# Reshaping a nanobody against a polyketide synthase thioesterase

The surface covered by this nanobody is a patchwork of helices and loops, with aromatic and aliphatic side chains among charged ones. It belongs to a Streptomyces protein containing a polyketide synthase thioesterase domain. All structures and binding changes described here are computed predictions, not measurements.

Target sequence: MTAWIHQWTPHLPAGRAAARVLCLPYVGGGADSYRPWADAMPPGVDLLAVELPGHGRRLPEPPAAGLAEIIEALTPLAARPGPPLVLFGHSMGALLAYALCRALNACAAPPAALVLSAMSPAHLVDRTAQRALAENPGALLEHVRELGASPPEVLRAPALRELVLRTMRADLGLLASFPDAATDPLPARTAVLALSGHSDRLYPPHTVAAWEPFAERWEGMRVVPGGHFFPFQDDTVPRLVAALADRRIQSPARPTRP

Starting nanobody: EVQLVESGGGVVQPGRSLRLSCAASGFDQILYILHWVRQAPGKGLEWIGNILFDGTTKYNPSLKSLVTISRDDSTNTLYLQMNSLRAEDTAIYYCAREFLLLFFSRRRPFDFDSWGKGTLVTVSS

This is the structural model for those sequences.
């Protein structure tokens, strides 16, 4: 695997997968957020997760300069010939997954499915609030603390705190910079499903449902128990994504040439 | 390659002290929490405590008065000091690493991405 993509199904040899799930991170998150999902993957499903520069295991690297760098790095990796691809993105990761899905469609490598979790289309994001938070160190630190996303000892250790805040700042800036969703919807070759947390106060269900006009093959929105981080609190979402990937294994094989 | 290699185990008399070592290599330690875990014969895993790269420690409350975890940054070595050893301290002792930057509060018990092979400590006369 490359530095950009981590495989969480460690005993599935390359080229043996019947389907792939590629997961994109939320603000400050990384590939390790998805590690527990591997237990829910059926045989033949390769679970892959993106590690952005400046994140997780790549924390020492500077964050990406912007969306273009990320999509340029990921597109050739995800476009490689292979089994059906399911893209999953949570929060900021949903906007990344949407952008990647568009790039893959543009190079004739459309994903079989796109799952958009806990995020609205970019035009509904409060860009000014995201930029203001990114530019205010005290408010940013309080935001990280309120999310409960990091162990408290990380926030007390100055060197670790500075690295976490650098990552968060970069991601909030990235979140504020996504272009509005394209007026032409994603083609029907990609099935689009949205997920929303019942108690999500950051992106309530009605804002997540706003994706419908951006997909020719809209398969609906599912409301799941929990708040903004519902995919990481129990096995509900990993089992849902596993079932989606498993259906792609069982689809009729595409015609092949002798 | 990630390696975690425990050493210092053996047979020790009750009431004595013992220091275990874990040589850690192949990864950037700022990114990880290092843990000590033990498993007594026929029992489940028991978490002992952890340490961050900056020396911050956390302990199992039931063991806090009996153990000290420390590290030597120059050698990338994790230590477990155990005092006043008792027969019930007989166990295989493991060091393990956990990725530090999990940005949500829920953690699965003992779901660490790398483990040492363990070192056996036997407390007997």
């Amino acid at each position: 695997m490359t530095a950009w993509i981590h495989q969480w199904t460690p005993h599935l040899p390359a080229g043996r997968a019947a389907a792939r799930v590629l997961c994109l991170p939320y603000v400050g998150g990384g590939a390790d957020s998805y590690r527990p999902w591997a237990d829910a993957m059926p045989p033949g499903v390769d679970l892959l997760a993106v590690e952005l520069p400046g994140h997780g295991r790549r924390l020492p690297e500077p964050p990406a300069a912007g969306l273009a760098e990320i999509i340029e790095a990921l597109t050739p990796l995800a476009a490689r010939p292979g089994p059906p691809l399911v893209l999953f993105g949570h929060s900021m990761g949903a906007l990344l997954a949407y952008a990647l899905c568009r790039a893959l469609n543009a190079c004739a490598a459309p994903p079989a499915a796109l799952v958009l979790s806990a995020m609205s289309p970019a035009h509904l994001v409060d860009r000014t609030a995201q930029r203001a938070l990114a530019e205010n160190p005290g408010a940013l630190l309080e935001h990280v603390r309120e999310l409960g996303a990091s162990p408290p000892e990380v926030l007390r250790a100055p060197a670790l705190r500075e690295l976490v805040l650098r990552t968060m700042r970069a991601d909030l800036g990235l979140l504020a910079s996504f272009p509005d969703a394209a007026t032409d919807p994603l083609p029907a070759r990609t099935a689009v499903l949205a997920l929303s947390g019942h108690s999500d106060r950051l992106y309530p269900p009605h804002t997540v449902a706003a994706w419908e006009p951006f997909a020719e093959r809209w398969e609906g929105m599912r409301v799941v128990p929990g708040g903004h981080f519902f995919p990481f609190q129990d096995d509900t979402v990993p089992r849902l994504v596993a079932a989606l990937a498993d259906r792609r294994i069982q689809s009729p094989a595409r015609p092949t040439r002798p | 390659e990630v390696q975690l290699v425990e050493s210092g185990g053996g047979v020790v008399q009750p009431g004595r002290s013992l220091r275990l070592s874990c040589a850690a290599s192949g990864f950037d330690q700022i990114l990880y929490i290092l843990h000590w875990v033990r498993q007594a014969p026929g029992k489940g895993l028991e978490w002992i405590g952890n340490i961050l790269f900056d020396g911050t420690t956390k302990y199992n409350p039931s063991l806090k008065s009996l153990v000290t975890i420390s590290r030597d940054d120059s050698t990338n070595t994790l230590y477990l000091q155990m005092n006043s050893l008792r027969a019930e301290d007989t166990a295989i002792y493991y060091c393990a690493r956990e990725f530090l930057l999990l940005f949500f509060s829920r953690r699965r018990p003992f779901d660490f991405d790398s483990w040492g092979k363990g070192t056996l400590v036997t407390v007997s006369s």

Numbering is sequential along each chain and follows no antibody scheme. Each step applies swaps to the parent, the best binder so far.

## 1. F104Y

The starting binder cannot be placed reliably on the target, so the contacts of its residues, including Phe104 in CDR3, are unknown. Carrying F104Y, the binder is predicted to attach about as firmly, and the parent stays.

Tyr104 rests against target Tyr26, Leu147, Ala149 and Phe229, and its backbone hydrogen-bonds to Gln233. The added hydroxyl appears to offer little.

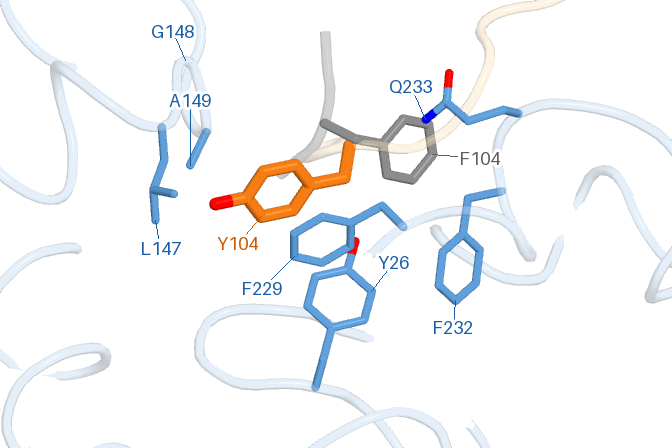
F104Y, with the old side chain gray, the new one orange, and target residues including Tyr26, Ala149 and Phe229 blue. The close-ups each come from a single predicted structure, whose polar contacts are dashed; the text follows the consensus of the predictions, so the two can differ.

## 2. D28R/Y32V/F53S/L100I

These swaps reverse a CDR1 charge, remove a ring each from CDR1 and CDR2, and shift a side-chain branch in CDR3. As modelled, the change is probably neutral, and it is dropped. The variant's placement is uncertain, and opposing effects could be cancelling.

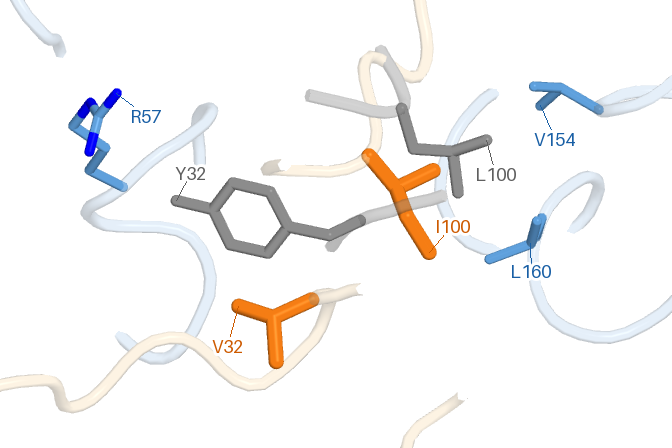
L100I and Y32V with target Arg57, Val154 and Leu160.

## 3. I30L

Ile30 in CDR1 becomes its isomer, leucine. The binder bearing I30L is expected to stick about as well as the parent, which is retained. No dependable contacts emerge, though similar size and hydrophobicity may explain the tolerance.

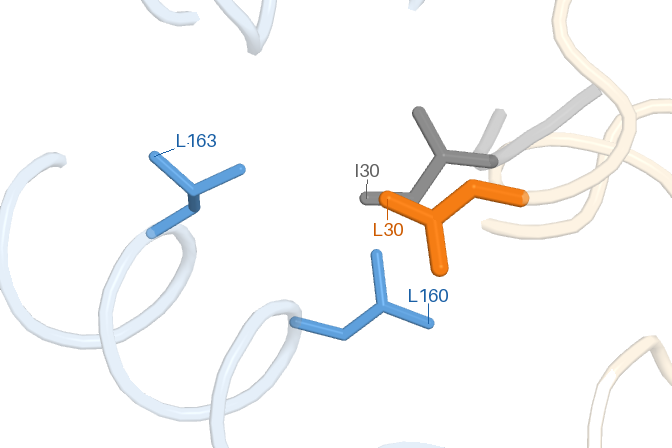
I30L with target Leu160 and Leu163.

## 4. I30L/F103E/R106T/F112W

I30L returns with three CDR3 swaps that replace a ring with an acid, remove a positive charge and enlarge another ring. Given these, the binder is predicted to bind worse, and they are discarded. Losing hydrophobic Phe103 could be costly, but no swap can be singled out and the binding geometry is unresolved.

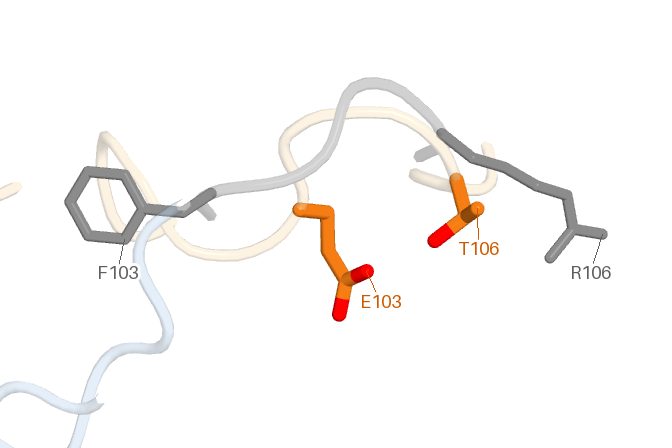
F103E and R106T, with the old binder laid onto the new pose and no target residue near enough to draw.

## 5. L100W/S105G/R106K/R107W

CDR3 receives two tryptophans, a flexible glycine and a lysine in place of arginine. What this does is leave predicted binding about where it was, so the parent stands. Extra aromatic bulk, in this combination, seems insufficient to settle the loop on the target.

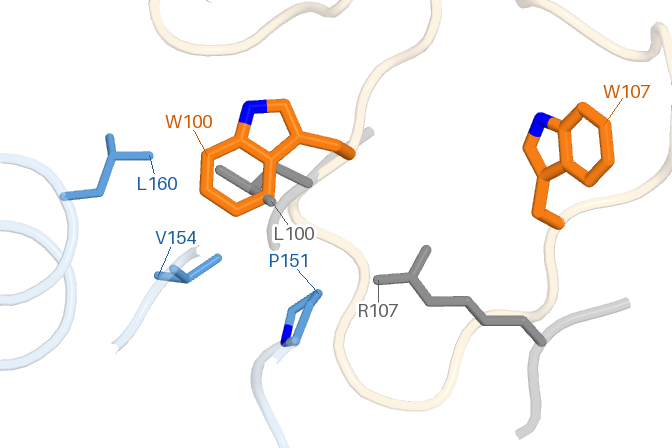
L100W and R107W with target Pro151, Val154 and Leu160.

## 6. F99N

Phe99, near the start of CDR3, trades its ring for a smaller, polar amide. Carrying F99N, the binder is expected to attach less firmly, and the swap is rejected. No trustworthy contacts explain this, although an amide can be costly where it sheds water without finding hydrogen-bond partners.

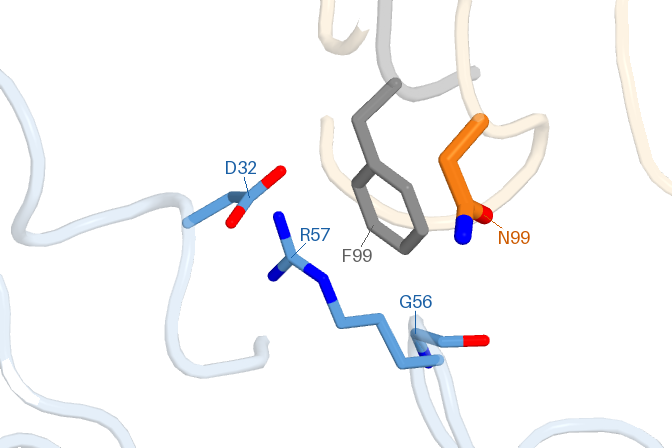
F99N with target Asp32, Gly56 and Arg57.

## 7. I30Y/F99N/L100V/F104Y

Here F99N accompanies new tyrosines in CDR1 and CDR3 and a shorter side chain at binder position 100. The prediction marks this as probably a worse binder, and it is set aside. Its placement is unclear, but Asn99, unfavorable alone, may contribute.

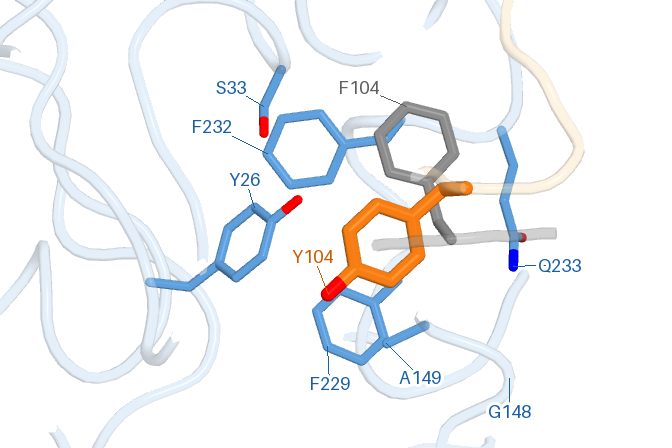
F104Y with target residues including Tyr26, Ala149, Phe229 and Phe232.

## 8. L31W

Leu31 in CDR1 grows into tryptophan. The binder bearing L31W is computed to stick worse than the parent and is not kept. The broad indole may fit poorly where leucine is tolerated, though the structure is too uncertain to establish a clash.

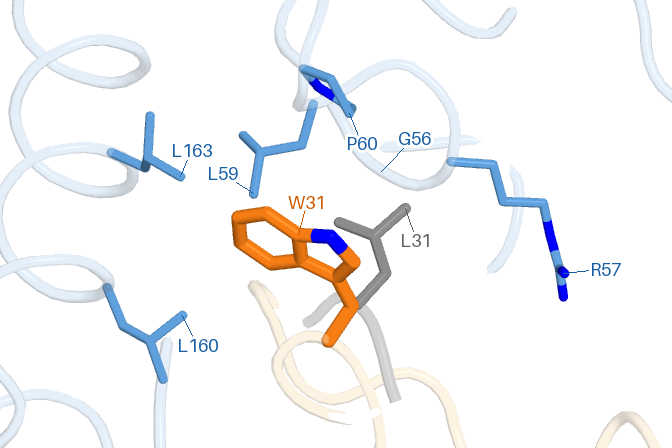
L31W with target residues including Arg57, Leu59, Pro60 and Leu163.

## 9. L31T/F99N

The same leucine now shrinks to a polar threonine, alongside F99N. If given this pair, the binder is expected to bind worse, so the parent remains. Contacts are again undefined, and since Asn99 could account for the loss, little is learned about Thr31.

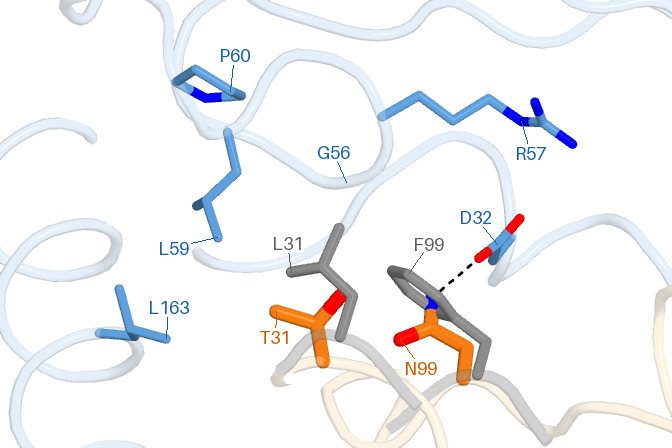
F99N and L31T with target residues including Asp32, Arg57, Leu59 and Pro60.

## 10. F99S/D113E

At opposite ends of CDR3, Phe99 becomes a small, polar serine and Asp113 lengthens by one carbon while keeping its charge. The effect is to reduce predicted binding, and neither swap is kept. Either could be responsible, and there is no reliable geometry to separate them.

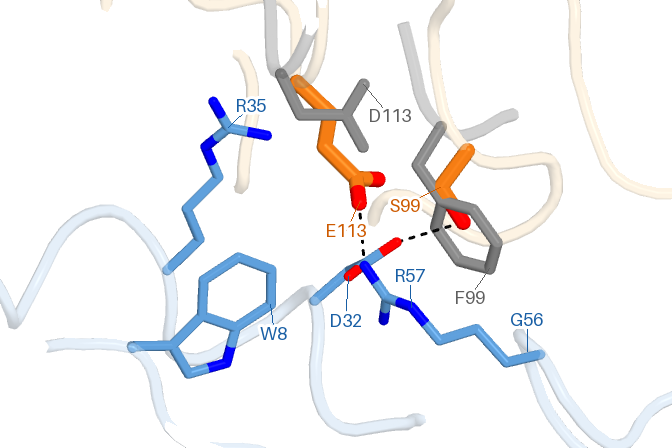
D113E and F99S with target residues including Asp32, Arg35 and Arg57.

## 11. F99A

Binder Phe99 is cut back to a methyl group. Carrying F99A, the binder is predicted to attach more firmly, and it becomes the parent.

The complex now has a defined arrangement, yet Ala99 only grazes target Asp32, so the benefit is probably indirect. Removing the ring may let CDR3 settle. Because asparagine was unfavorable, as was serine when paired with D113E, the position seems to prefer a side chain that is nonpolar as well as small.

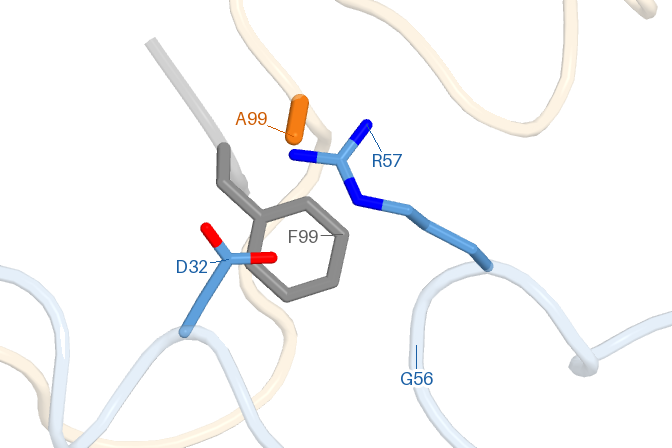
F99A with target Asp32, Gly56 and Arg57.

## 12. L101E

Leu101 in CDR3, which lies against target Asp32, becomes glutamate. By prediction, L101E is probably a neutral change, and leucine stays.

Glu101 still touches Asp32, bringing two negative charges together. Elsewhere, target Arg57 loses a hydrogen bond from binder Tyr32 but is also relieved of a nearby like charge, binder Arg97. These effects may roughly balance.

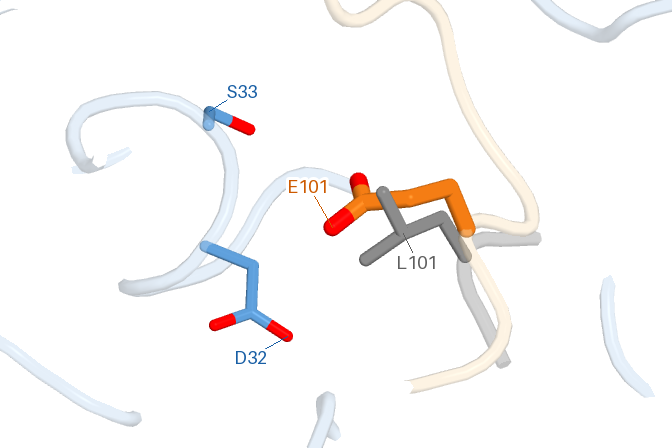
L101E with target Asp32 and Ser33.

## 13. L52F/L101P/F104G/D113G

In the parent, Leu52 of CDR2 touches target Leu160, Leu101 touches target Asp32, and Asp113 forms a salt bridge with target Arg57. Binder Phe104 leans on target Phe232 while its backbone hydrogen-bonds to Tyr26 and Ala149. The binder bearing all four swaps is predicted to stick far worse than the parent, and it is discarded.

The defined arrangement disappears. A proline and two glycines plausibly distort and loosen CDR3 while removing a ring and a salt bridge, though the individual costs are unknown.

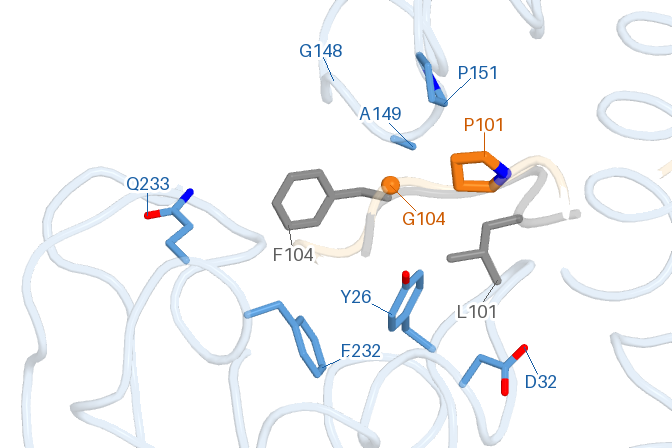
F104G and L101P with target residues including Tyr26, Asp32, Ala149 and Phe232.

## 14. L52Y/F104N/S105I/R106G

Binder Leu52 and Phe104 begin with the contacts just described. Ser105 hydrogen-bonds to the backbone of target Asp32, while Arg106 lies against target Pro36 and Asp234 and forms a salt bridge with Asp235. What these swaps do is boost predicted binding greatly, and the variant becomes the parent.

Tyr52 keeps target Leu160, reaches Val154 and Glu153, and hydrogen-bonds to the latter. Asn104 retains the backbone pairing with target Ala149 and touches Pro151. Ile105 nestles against target Tyr26, Ala149, Phe229 and Phe232, whereas Gly106 merely brushes Pro36 and Phe232.

Elsewhere, binder Lys58 gains a salt bridge to target Glu153, and binder Asp54 meets Leu160. Binder Leu100 and Leu102 release that leucine, and binder Leu31 leaves target Leu59.

Tyrosine probably suits a patch that is partly hydrophobic and partly acidic, and isoleucine an aromatic cluster, but the gain belongs to the four swaps together.

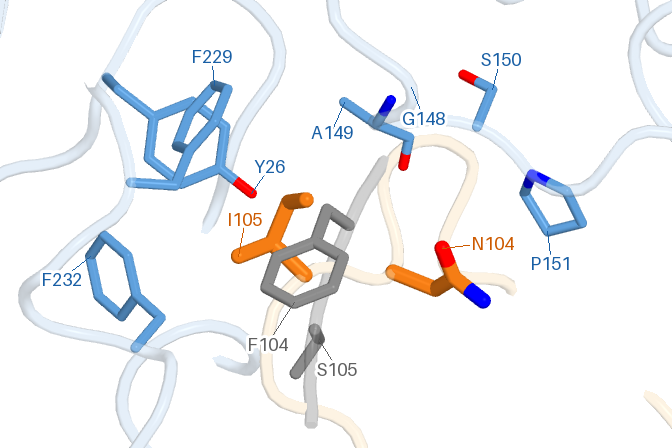
F104N and S105I with target residues including Tyr26, Ala149, Pro151 and Phe229.

## 15. Q29D/N104I

Gln29 in CDR1 has no persistent target contact, while binder Asn104 engages target Ala149 and Pro151. Given Q29D/N104I, the binder is expected to bind better, and both swaps are kept.

Asp29 likewise finds no lasting partner. Ile104 preserves the backbone bond to Ala149 and now lies against target Asp32 and Ser33. Binder Leu100, Leu102 and Phe103 gain contacts with target Leu59, Val154 and Leu147, respectively, although Phe103 leaves Val164. The branched isoleucine may reseat the loop, but a contribution from Asp29 cannot be excluded.

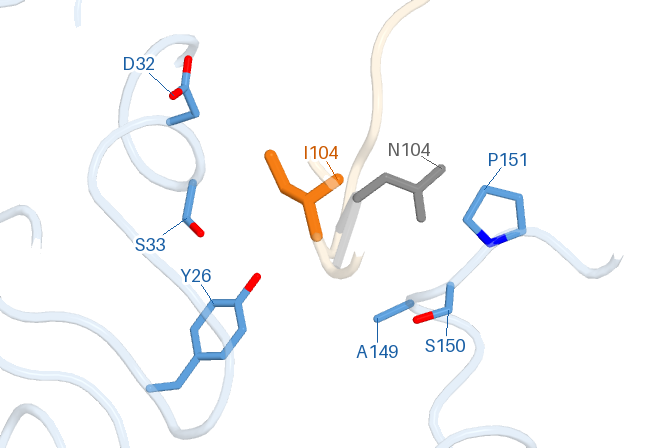
N104I with target residues including Asp32, Ser33, Ala149 and Pro151.

## What the predictions favor

The best design comes from step 15 and carries Q29D/L52Y/F99A/F104I/S105I/R106G. It is predicted to bind far better than the start, with a confidently modelled interface.

Final nanobody: EVQLVESGGGVVQPGRSLRLSCAASGFDDILYILHWVRQAPGKGLEWIGNIYFDGTTKYNPSLKSLVTISRDDSTNTLYLQMNSLRAEDTAIYYCAREALLLFIIGRRPFDFDSWGKGTLVTVSS

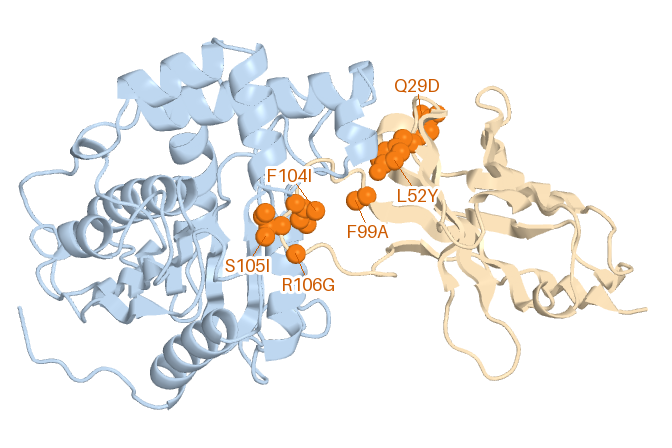
The final complex, with the target pale blue, the binder pale orange and side chains that differ from the start as orange spheres.

The predictions favor a hydrophobic CDR3 core that also offers backbone hydrogen bonds. Aromatic Phe103 sits among target Tyr26, Gly28, Val144, Leu147, Ala149 and Met168. Aliphatic Leu102 meets target Val154, Leu163 and Val164, and Ile105 meets target Tyr26 and Phe229. The backbones of binder residues 102, 104 and 105 bond to target Ser150, Ala149 and Tyr26, respectively. Position 104 needs no ring, since its bond to Ala149 persists with phenylalanine, asparagine and isoleucine.

CDR2 supplies a second patch, where aromatic Tyr52 and Phe53 cover target Leu160, and the Tyr52 hydroxyl and Lys58 charge complement target Glu153. Binder Arg108 and Asp111 add salt bridges to target Asp39 and Arg35, respectively.

The modelled outcomes argue against tryptophan at binder position 31, asparagine at 99 and, less certainly, an acid at 103 or proline at 101 combined with glycines at 104 and 113. At position 99, they favor a small, nonpolar side chain, even though it scarcely meets the target.